# Tuning a minibinder against a LuxR family regulator

The surface this 77-residue helical minibinder covered combined a tryptophan-rich patch near the target's N-terminus, a leucine-rich helix, and a neighbouring loop leading into another helix. The target was a LuxR family two-component transcriptional regulator from Pseudomonadota.

Target sequence: MDGRVPDGWRLNGWIAGVWTHAKTGGMATAGRMAKADRMAKADDTAKAGETAQVVPRPVLIADDHPLFRDALKLALERIGIDRPVREADRLQGAREIMEGDDVSLLLLDLHMEDSDGFSGLIGFRHDFPSVPVIVVSASDDPAVIRRAIHFGAAGFIPKSSTIAEIGTALSHVLDGDIWVPEGVSLDDGGSSDSDMTGRLNSLTPAQMRVLQAVAKGRLNKQIAYDMGISEATVKAHMTAVFRKLGVVNRTQAVLIARELQVDQQTVDDHG

Starting binder: SVEDEFREFIRLYKEVQAVPETEETRKAHRLIKEEFEEFMKEASKLSEEEYANNEKLRHDYKVLYNSMKLFLDVMNQ

Folding the sequences together gives this model.
């Protein structure tokens, strides 16, 4: 094999030039390609579930592109997500899994065979409000990102993201924070009509407990111990509290909590 | 440019080919090879202008490119 393209490929001028230039990397190895093909003989059943099924609640990947879905699954495993990974290739399949299992996180593609735009996201947020949804999309357009967050996504990961960026996004979202790619502003006033009581109502139960403990002067280590979570998780909750309350540091959050008496009497009225 | 995109695309594929296949990665290797070859076959049927205006193939390029990139990133960890 002369390292040329496979038989049956028509090489018009622009592709032929690109292909020839790329082959300067020593592609006289058609035999090496054939060898890789023969290694595909082993089936993938050898990795079937020999591990006990008492693990934490699964992460669900809903994406109709099998190659990207597989790459993302490998990425999650390498990041060290110690949870089963479930997969769906359609919105309806994802919904069935969400109804049948206690899913901890949904990674949702916006464009699947039975889903277009944000309707799937809106539906999942309405029907499963305790499950964070990260949108995973080929788009990195800030307007698309802001709309996803507006419709209740906890995060947005462009498919061009690195494994490090994916890991950062997962860490933030699992800690109760909202995560978007660097450089995306969320200041379009999506909840600008909320007063401080409304902002307090937007805190998750864990975030409220952290705010209350901080208002009482508890150290991050003490909060982590009392809640059975890591100090890193406590810091993540504090960051989410700061964002939701519109403050920039612990001191401001404490002042708000004491002014509204959160440390003794949390928001009594949900609205 | 389209030409620069394809040069990078082919470079990534060569890097994927160089990754040793393991039981864990065999499925990804097979899928990448199959989709890369199918994509190149379909793209080679078009003139550069026809390719540039073909939204489906342009989308397929992005998905395959991003998939290869993520796979390589995982293998470098």
């Amino acid at each position: 094999m002369d390292g040329r393209v496979p038989d049956g490929w028509r090489l018009n001028g622009w592709i032929a030039g690109v292909w020839t230039h790329a082959k300067t990397g020593g592609m006289a190895t058609a035999g090496r390609m054939a060898k890789a093909d023969r290694m595909a003989k082993a089936d993938d059943t050898a990795k079937a579930g020999e591990t006990a099924q008492v693990v934490p609640r699964p992460v669900l990947i809903a994406d109709d592109h099998p190659l990207f879905r597989d790459a993302l699954k490998l990425a999650l495993e390498r990041i060290g997500i110690d949870r089963p990974v479930r997969e769906a290739d359609r919105l309806q399949g994802a919904r069935e899994i969400m109804e049948g299992d206690d899913v901890s996180l949904l990674l949702l593609d916006l464009h699947m065979e039975d889903s277009d735009g944000f309707s799937g996201l809106i539906g999942f947020r309405h029907d499963f409000p305790s499950v964070p949804v990260i949108v995973v999309s080929a788009s990195d357009d800030p307007a698309v990102i802001r709309r996803a967050i507006h419709f209740g996504a906890a995060g947005f990961i462009p498919k061009s993201s690195t494994i490090a960026e994916i890991g950062t996004a997962l860490s933030h979202v699992l800690d109760g924070d909202i995560w978007v790619p660097e450089g995306v502003s969320l200041d379009d006033g999506g909840s600008s009509d909320s007063d401080m009581t409304g902002r307090l109502n937007s805190l998750t139960p864990a975030q409220m407990r952290v705010l209350q403990a901080v208002a009482k002067g508890r150290l991050n280590k003490q909060i982590a111990y009392d809640m059975g979570i890591s100090e890193a998780t406590v810091k993540a909750h504090m960051t989410a509290v700061f964002r939701k309350l519109g403050v920039v540091n612990r001191t401001q959050a404490v002042l708000i909590a004491r002014e509204l008496q959160v440390d003794q009497q949390t928001v009594d009225d949900h609205g | 440019s389209v030409e620069d995109e394809f040069r990078e695309f082919i470079r990534l594929y060569k890097e994927v080919q160089a990754v040793p296949e393991t039981e864990e990665t065999r499925k990804a290797h097979r899928l990448i090879k199959e989709e890369f070859e199918e994509f190149m076959k379909e793209a080679s049927k078009l003139s550069e202008e026809e390719y540039a205006n073909n939204e489906k193939l342009r989308h397929d390029y992005k998905v395959l490119y991003n998939s290869m990139k993520l796979f390589l990133d995982v293998m470098n960890q």

All structures were computed, and each effect came from comparing predicted interfaces, with nothing measured. Every round mutated the parent sequence, meaning the best binder up to that point.

## Round 1: L31F and M40F

Both positions lay in binder helix 2, where L31 rested on target L67 and M40 on target W9 and W19. Following these mutations, the binder was predicted to bind more weakly, and they were dropped.

F31 met target D70 instead of L67, F40 added target I15, and the pose shifted. Trading a leucine partner for a carboxylate may have been unfavorable, but neither mutation was tested alone.

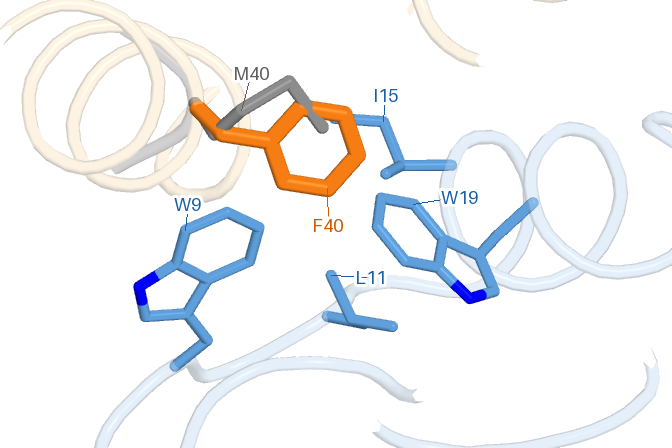
M40F beside target W9, L11, I15 and W19, with the old side chain gray, the new one orange and target residues blue. Here and below, any dashes link polar atoms that lie close in one sampled model; some don't hold up in repeat predictions, and the text doesn't count them.

## Round 2: E23K

E23, in binder helix 2, had no consistent contact with the target. The mutation neither helped nor hurt predicted binding, so the parent sequence stayed.

K23 found no partner either, which probably explains why reversing the charge mattered so little.

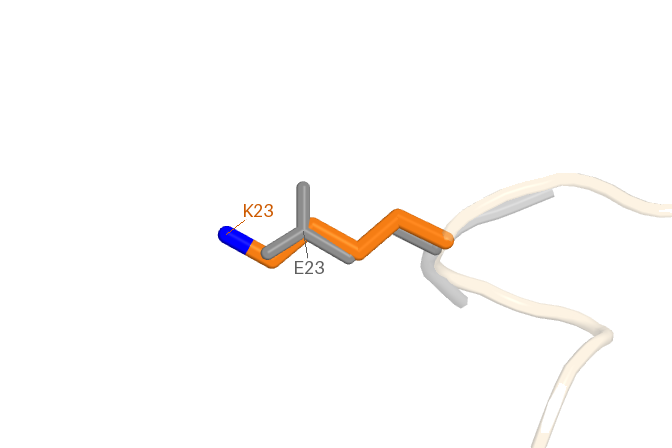
E23K, with no target residue near enough to draw.

## Round 3: Y51W and D73E

Y51 in binder helix 3 had no regular target partner, while D73 in helix 4 touched target T162 and I163 and hydrogen-bonded to the I163 backbone. The variant was modelled as about equally effective and was not kept.

W51 reached target W14, and the longer E73 preserved the aspartate's interactions. As the pose moved, the binder picked up contacts elsewhere but its M40 lost target W19, so gains and losses may have cancelled.

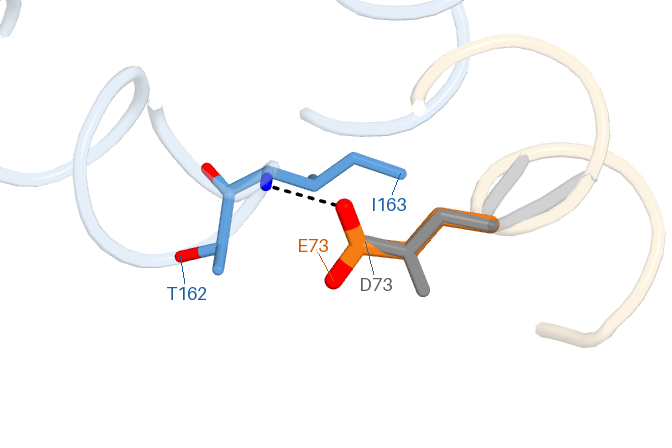
D73E beside target T162 and I163.

## Round 4: V2I

V2, at the start of binder helix 1, made no lasting target contact. According to the prediction, isoleucine left the binder no better or worse at holding the target, and valine stayed.

In a shifted pose, I2 touched target W14. A small hydrophobic contact at a helix tip apparently added little.

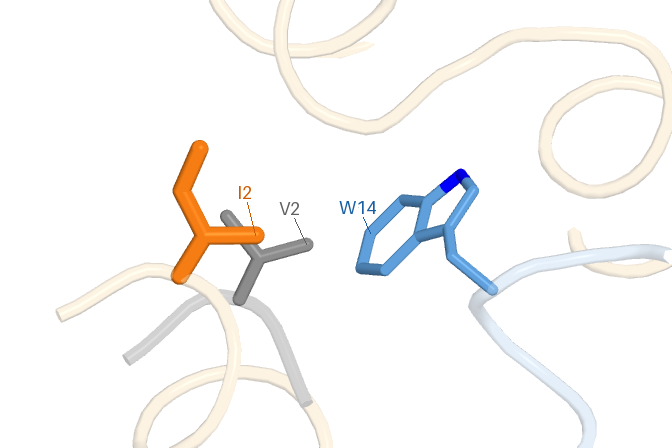
V2I next to target W14.

## Round 5: I10L

I10 in binder helix 1 leaned on target V18. The I10L variant was computed to be about as good as the parent sequence, which remained in place.

L10 had no stable target contact, while the pose adjusted and binder L64 met target L67. Either the V18 contact was worth little or the adjustment compensated.

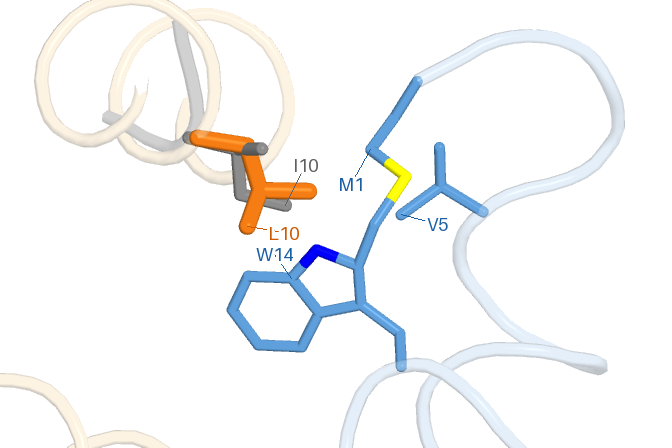
I10L with target M1, V5 and W14.

## Round 6: N66F

N66 in binder helix 4 lay against the target loop residues K159 and S160. Following N66F, predicted binding was stronger, and this variant became the parent sequence.

F66 kept both neighbours and also reached target A138. The ring probably covered the alanine and the aliphatic stretch of the lysine better than a small polar amide could.

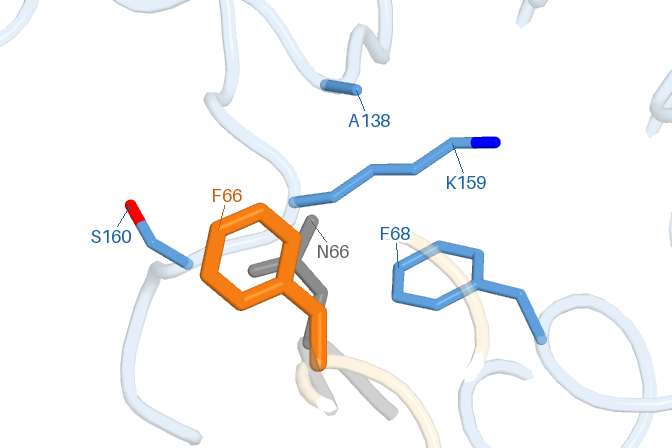
N66F among target F68, A138, K159 and S160.

## Round 7: V63S and S67N

In binder helix 4, V63 touched target H65, while S67 nestled against target L67 and F68 and hydrogen-bonded to the F68 backbone. Together, the mutations badly hurt predicted binding and were discarded.

The variant could not be placed on the target reliably, so its contacts were unknown. Asparagine may have been too large for the serine's site, or losing the valine's nonpolar surface may have mattered.

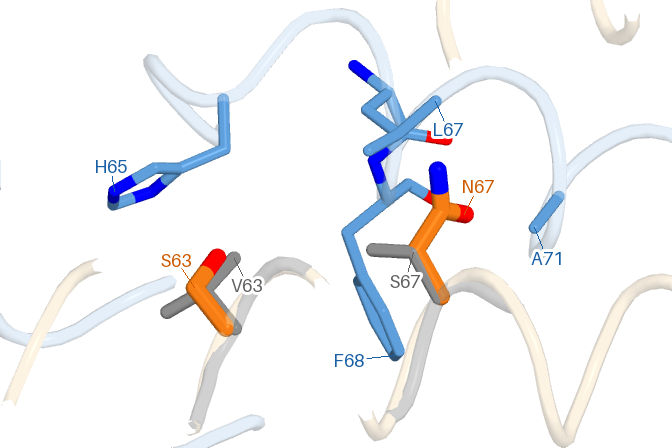
V63S and S67N, overlaid on the earlier pose, with target H65, L67, F68 and A71.

## Round 8: F66S and S67F

Binder F66 covered target A138, K159 and S160, and S67 held its hydrogen bond to the target F68 backbone. This variant was a far weaker binder in the model, and the parent sequence stood.

No trustworthy pose emerged. The pair removed a helpful ring and replaced a small hydroxyl-bearing side chain with a bulky one. Both rounds that enlarged residue 67 fared badly, suggesting a tight site, although each included a second mutation.

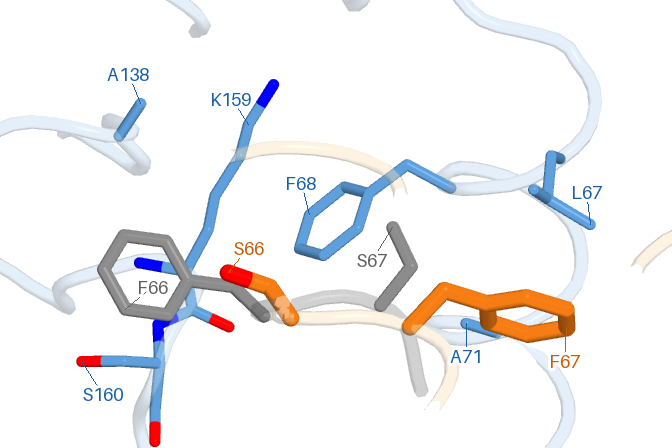
F66S and S67F with target L67, F68, A71, A138, K159 and S160.

## Round 9: V74I

V74, late in binder helix 4, contacted target L74, A75 and R78. The prediction made V74I about equally good at holding the target, and it was not adopted.

I74 retained those partners, added target I163 and made a backbone hydrogen bond to R78. However, the shifted pose separated binder L70 from target L72 and brought binder K27 near the like-charged target K73, possibly offsetting any gain.

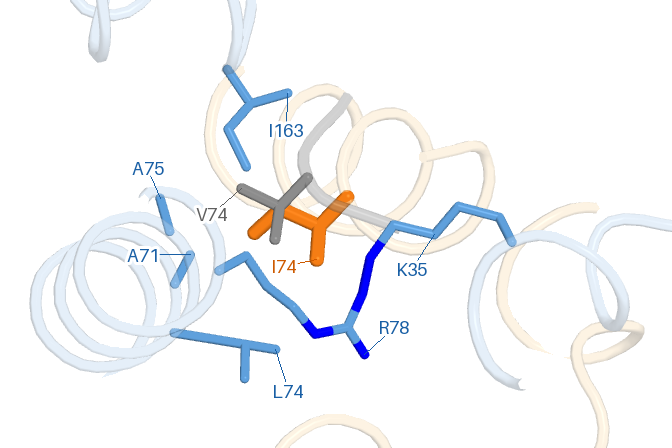
V74I with target A71, L74, A75, R78 and I163.

## Round 10: E15W and L70V

E15 in binder helix 1 had no persistent target contact, whereas L70 in helix 4 sat among target F68, A71, L72, A75 and I166. The variant was predicted to be a much worse binder than the parent sequence and was set aside.

Its position on the target was too uncertain to read contacts from. Valine, shorter and less comfortable in a helix, plausibly underfilled that hydrophobic pocket, though the tryptophan could also have contributed.

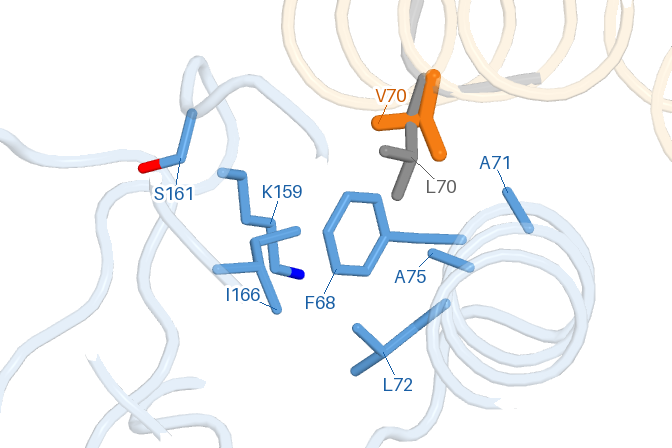
L70V, overlaid on the earlier pose, with target F68, A71, L72, A75 and I166.

## Round 11: V2Y

In the current parent sequence, binder V2 touched target W14. Following V2Y, the binder was expected to bind about as strongly as before, so valine remained.

Y2 also lay on W14, and binder E37 met target W9 as the pose moved. With valine, isoleucine and tyrosine performing alike, this position seemed permissive.

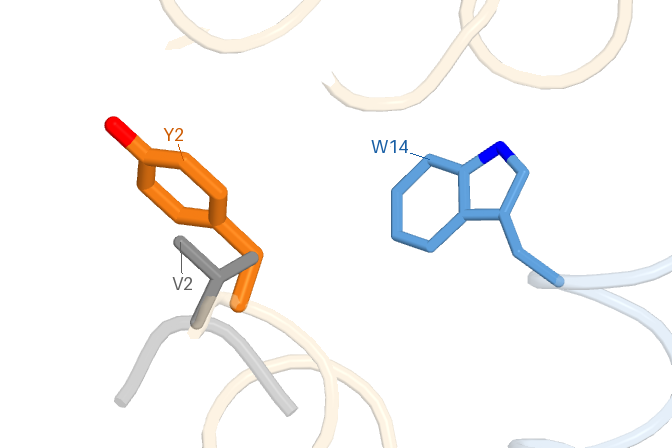
V2Y next to target W14.

## Round 12: F66M

Binder F66 still rested on target A138, K159 and S160. Methionine here hurt computed binding, and phenylalanine was retained.

M66 touched the same residues, but the pose changed and binder L70 lost target A75. Since phenylalanine outdid both asparagine and methionine, a flat, rigid ring may matter more than hydrophobicity alone.

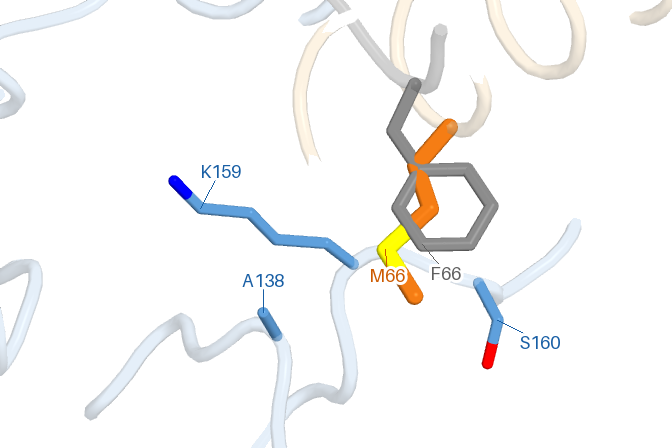
F66M with target A138, K159 and S160.

## Round 13: S44E

S44 in binder helix 2 only grazed target W9 and I15. S44E was modelled as an equally effective binder, near enough, and was not carried forward.

E44 touched target L11 in an altered pose. A leucine offers a carboxylate no charged partner, which may be why nothing was gained.

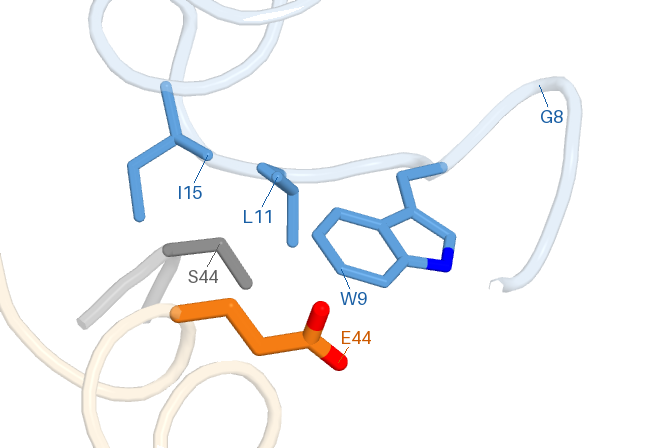
S44E with target G8, W9, L11 and I15.

## Round 14: E37K and L64Y

E37 in binder helix 2 had no dependable target contact, and L64 in helix 4 touched target L67. According to the prediction, this pair made the binder far better at holding the target, and both mutations were kept.

K37 lay against target W9, while Y64 spanned target H65 and L67. The pose shifted, bringing binder Y13 and F36 onto target W9 and binder K14 onto target W19, although binder L70 lost target L72. Lysine can pair favorably with a tryptophan ring, and tyrosine offers a broader surface than leucine. Either or both could explain the gain.

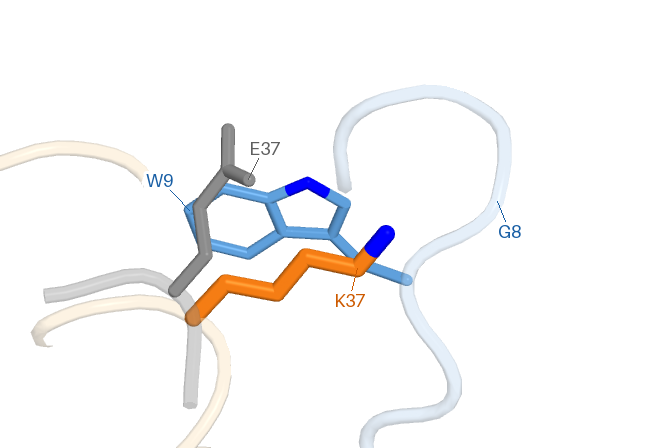
E37K with target G8 and W9.

## What this target wants from a binder

The best design carried E37K, L64Y and N66F. It was predicted to bind far better than the starting binder, with a confidently modelled interface.

Final binder: SVEDEFREFIRLYKEVQAVPETEETRKAHRLIKEEFKEFMKEASKLSEEEYANNEKLRHDYKVYYFSMKLFLDVMNQ

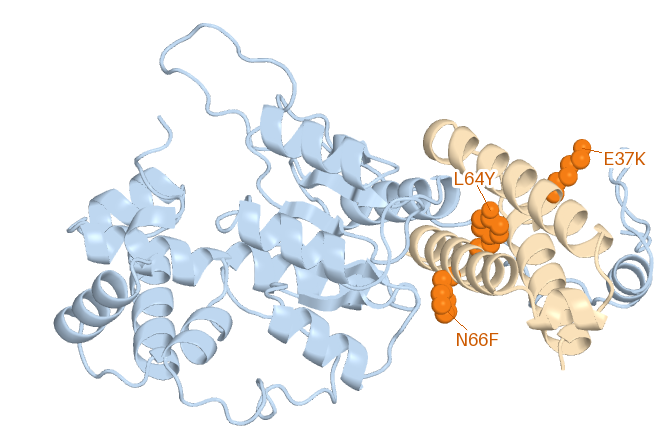
The final complex, with the target pale blue, the binder pale orange and the mutated side chains as orange spheres.

The predictions favor an interface anchored by binder helix 4. The clearest preference was an aromatic ring at position 66, against target K159 and S160. Keeping a small hydrogen-bonding serine at 67, a leucine at 70 in the pocket by target F68 and I166, and valine at 63 also looks prudent, though that evidence came from double mutations. Lysine at 37 on target W9 and tyrosine at 64 over target H65 and L67 were favored as a pair.

The predictions argue against methionine at 66, phenylalanines at both 31 and 40, and combinations that enlarge 67 or shorten 70. The substitutions tried at binder positions 2, 10, 23, 44, 51, 73 and 74 made little difference, even when they added a contact.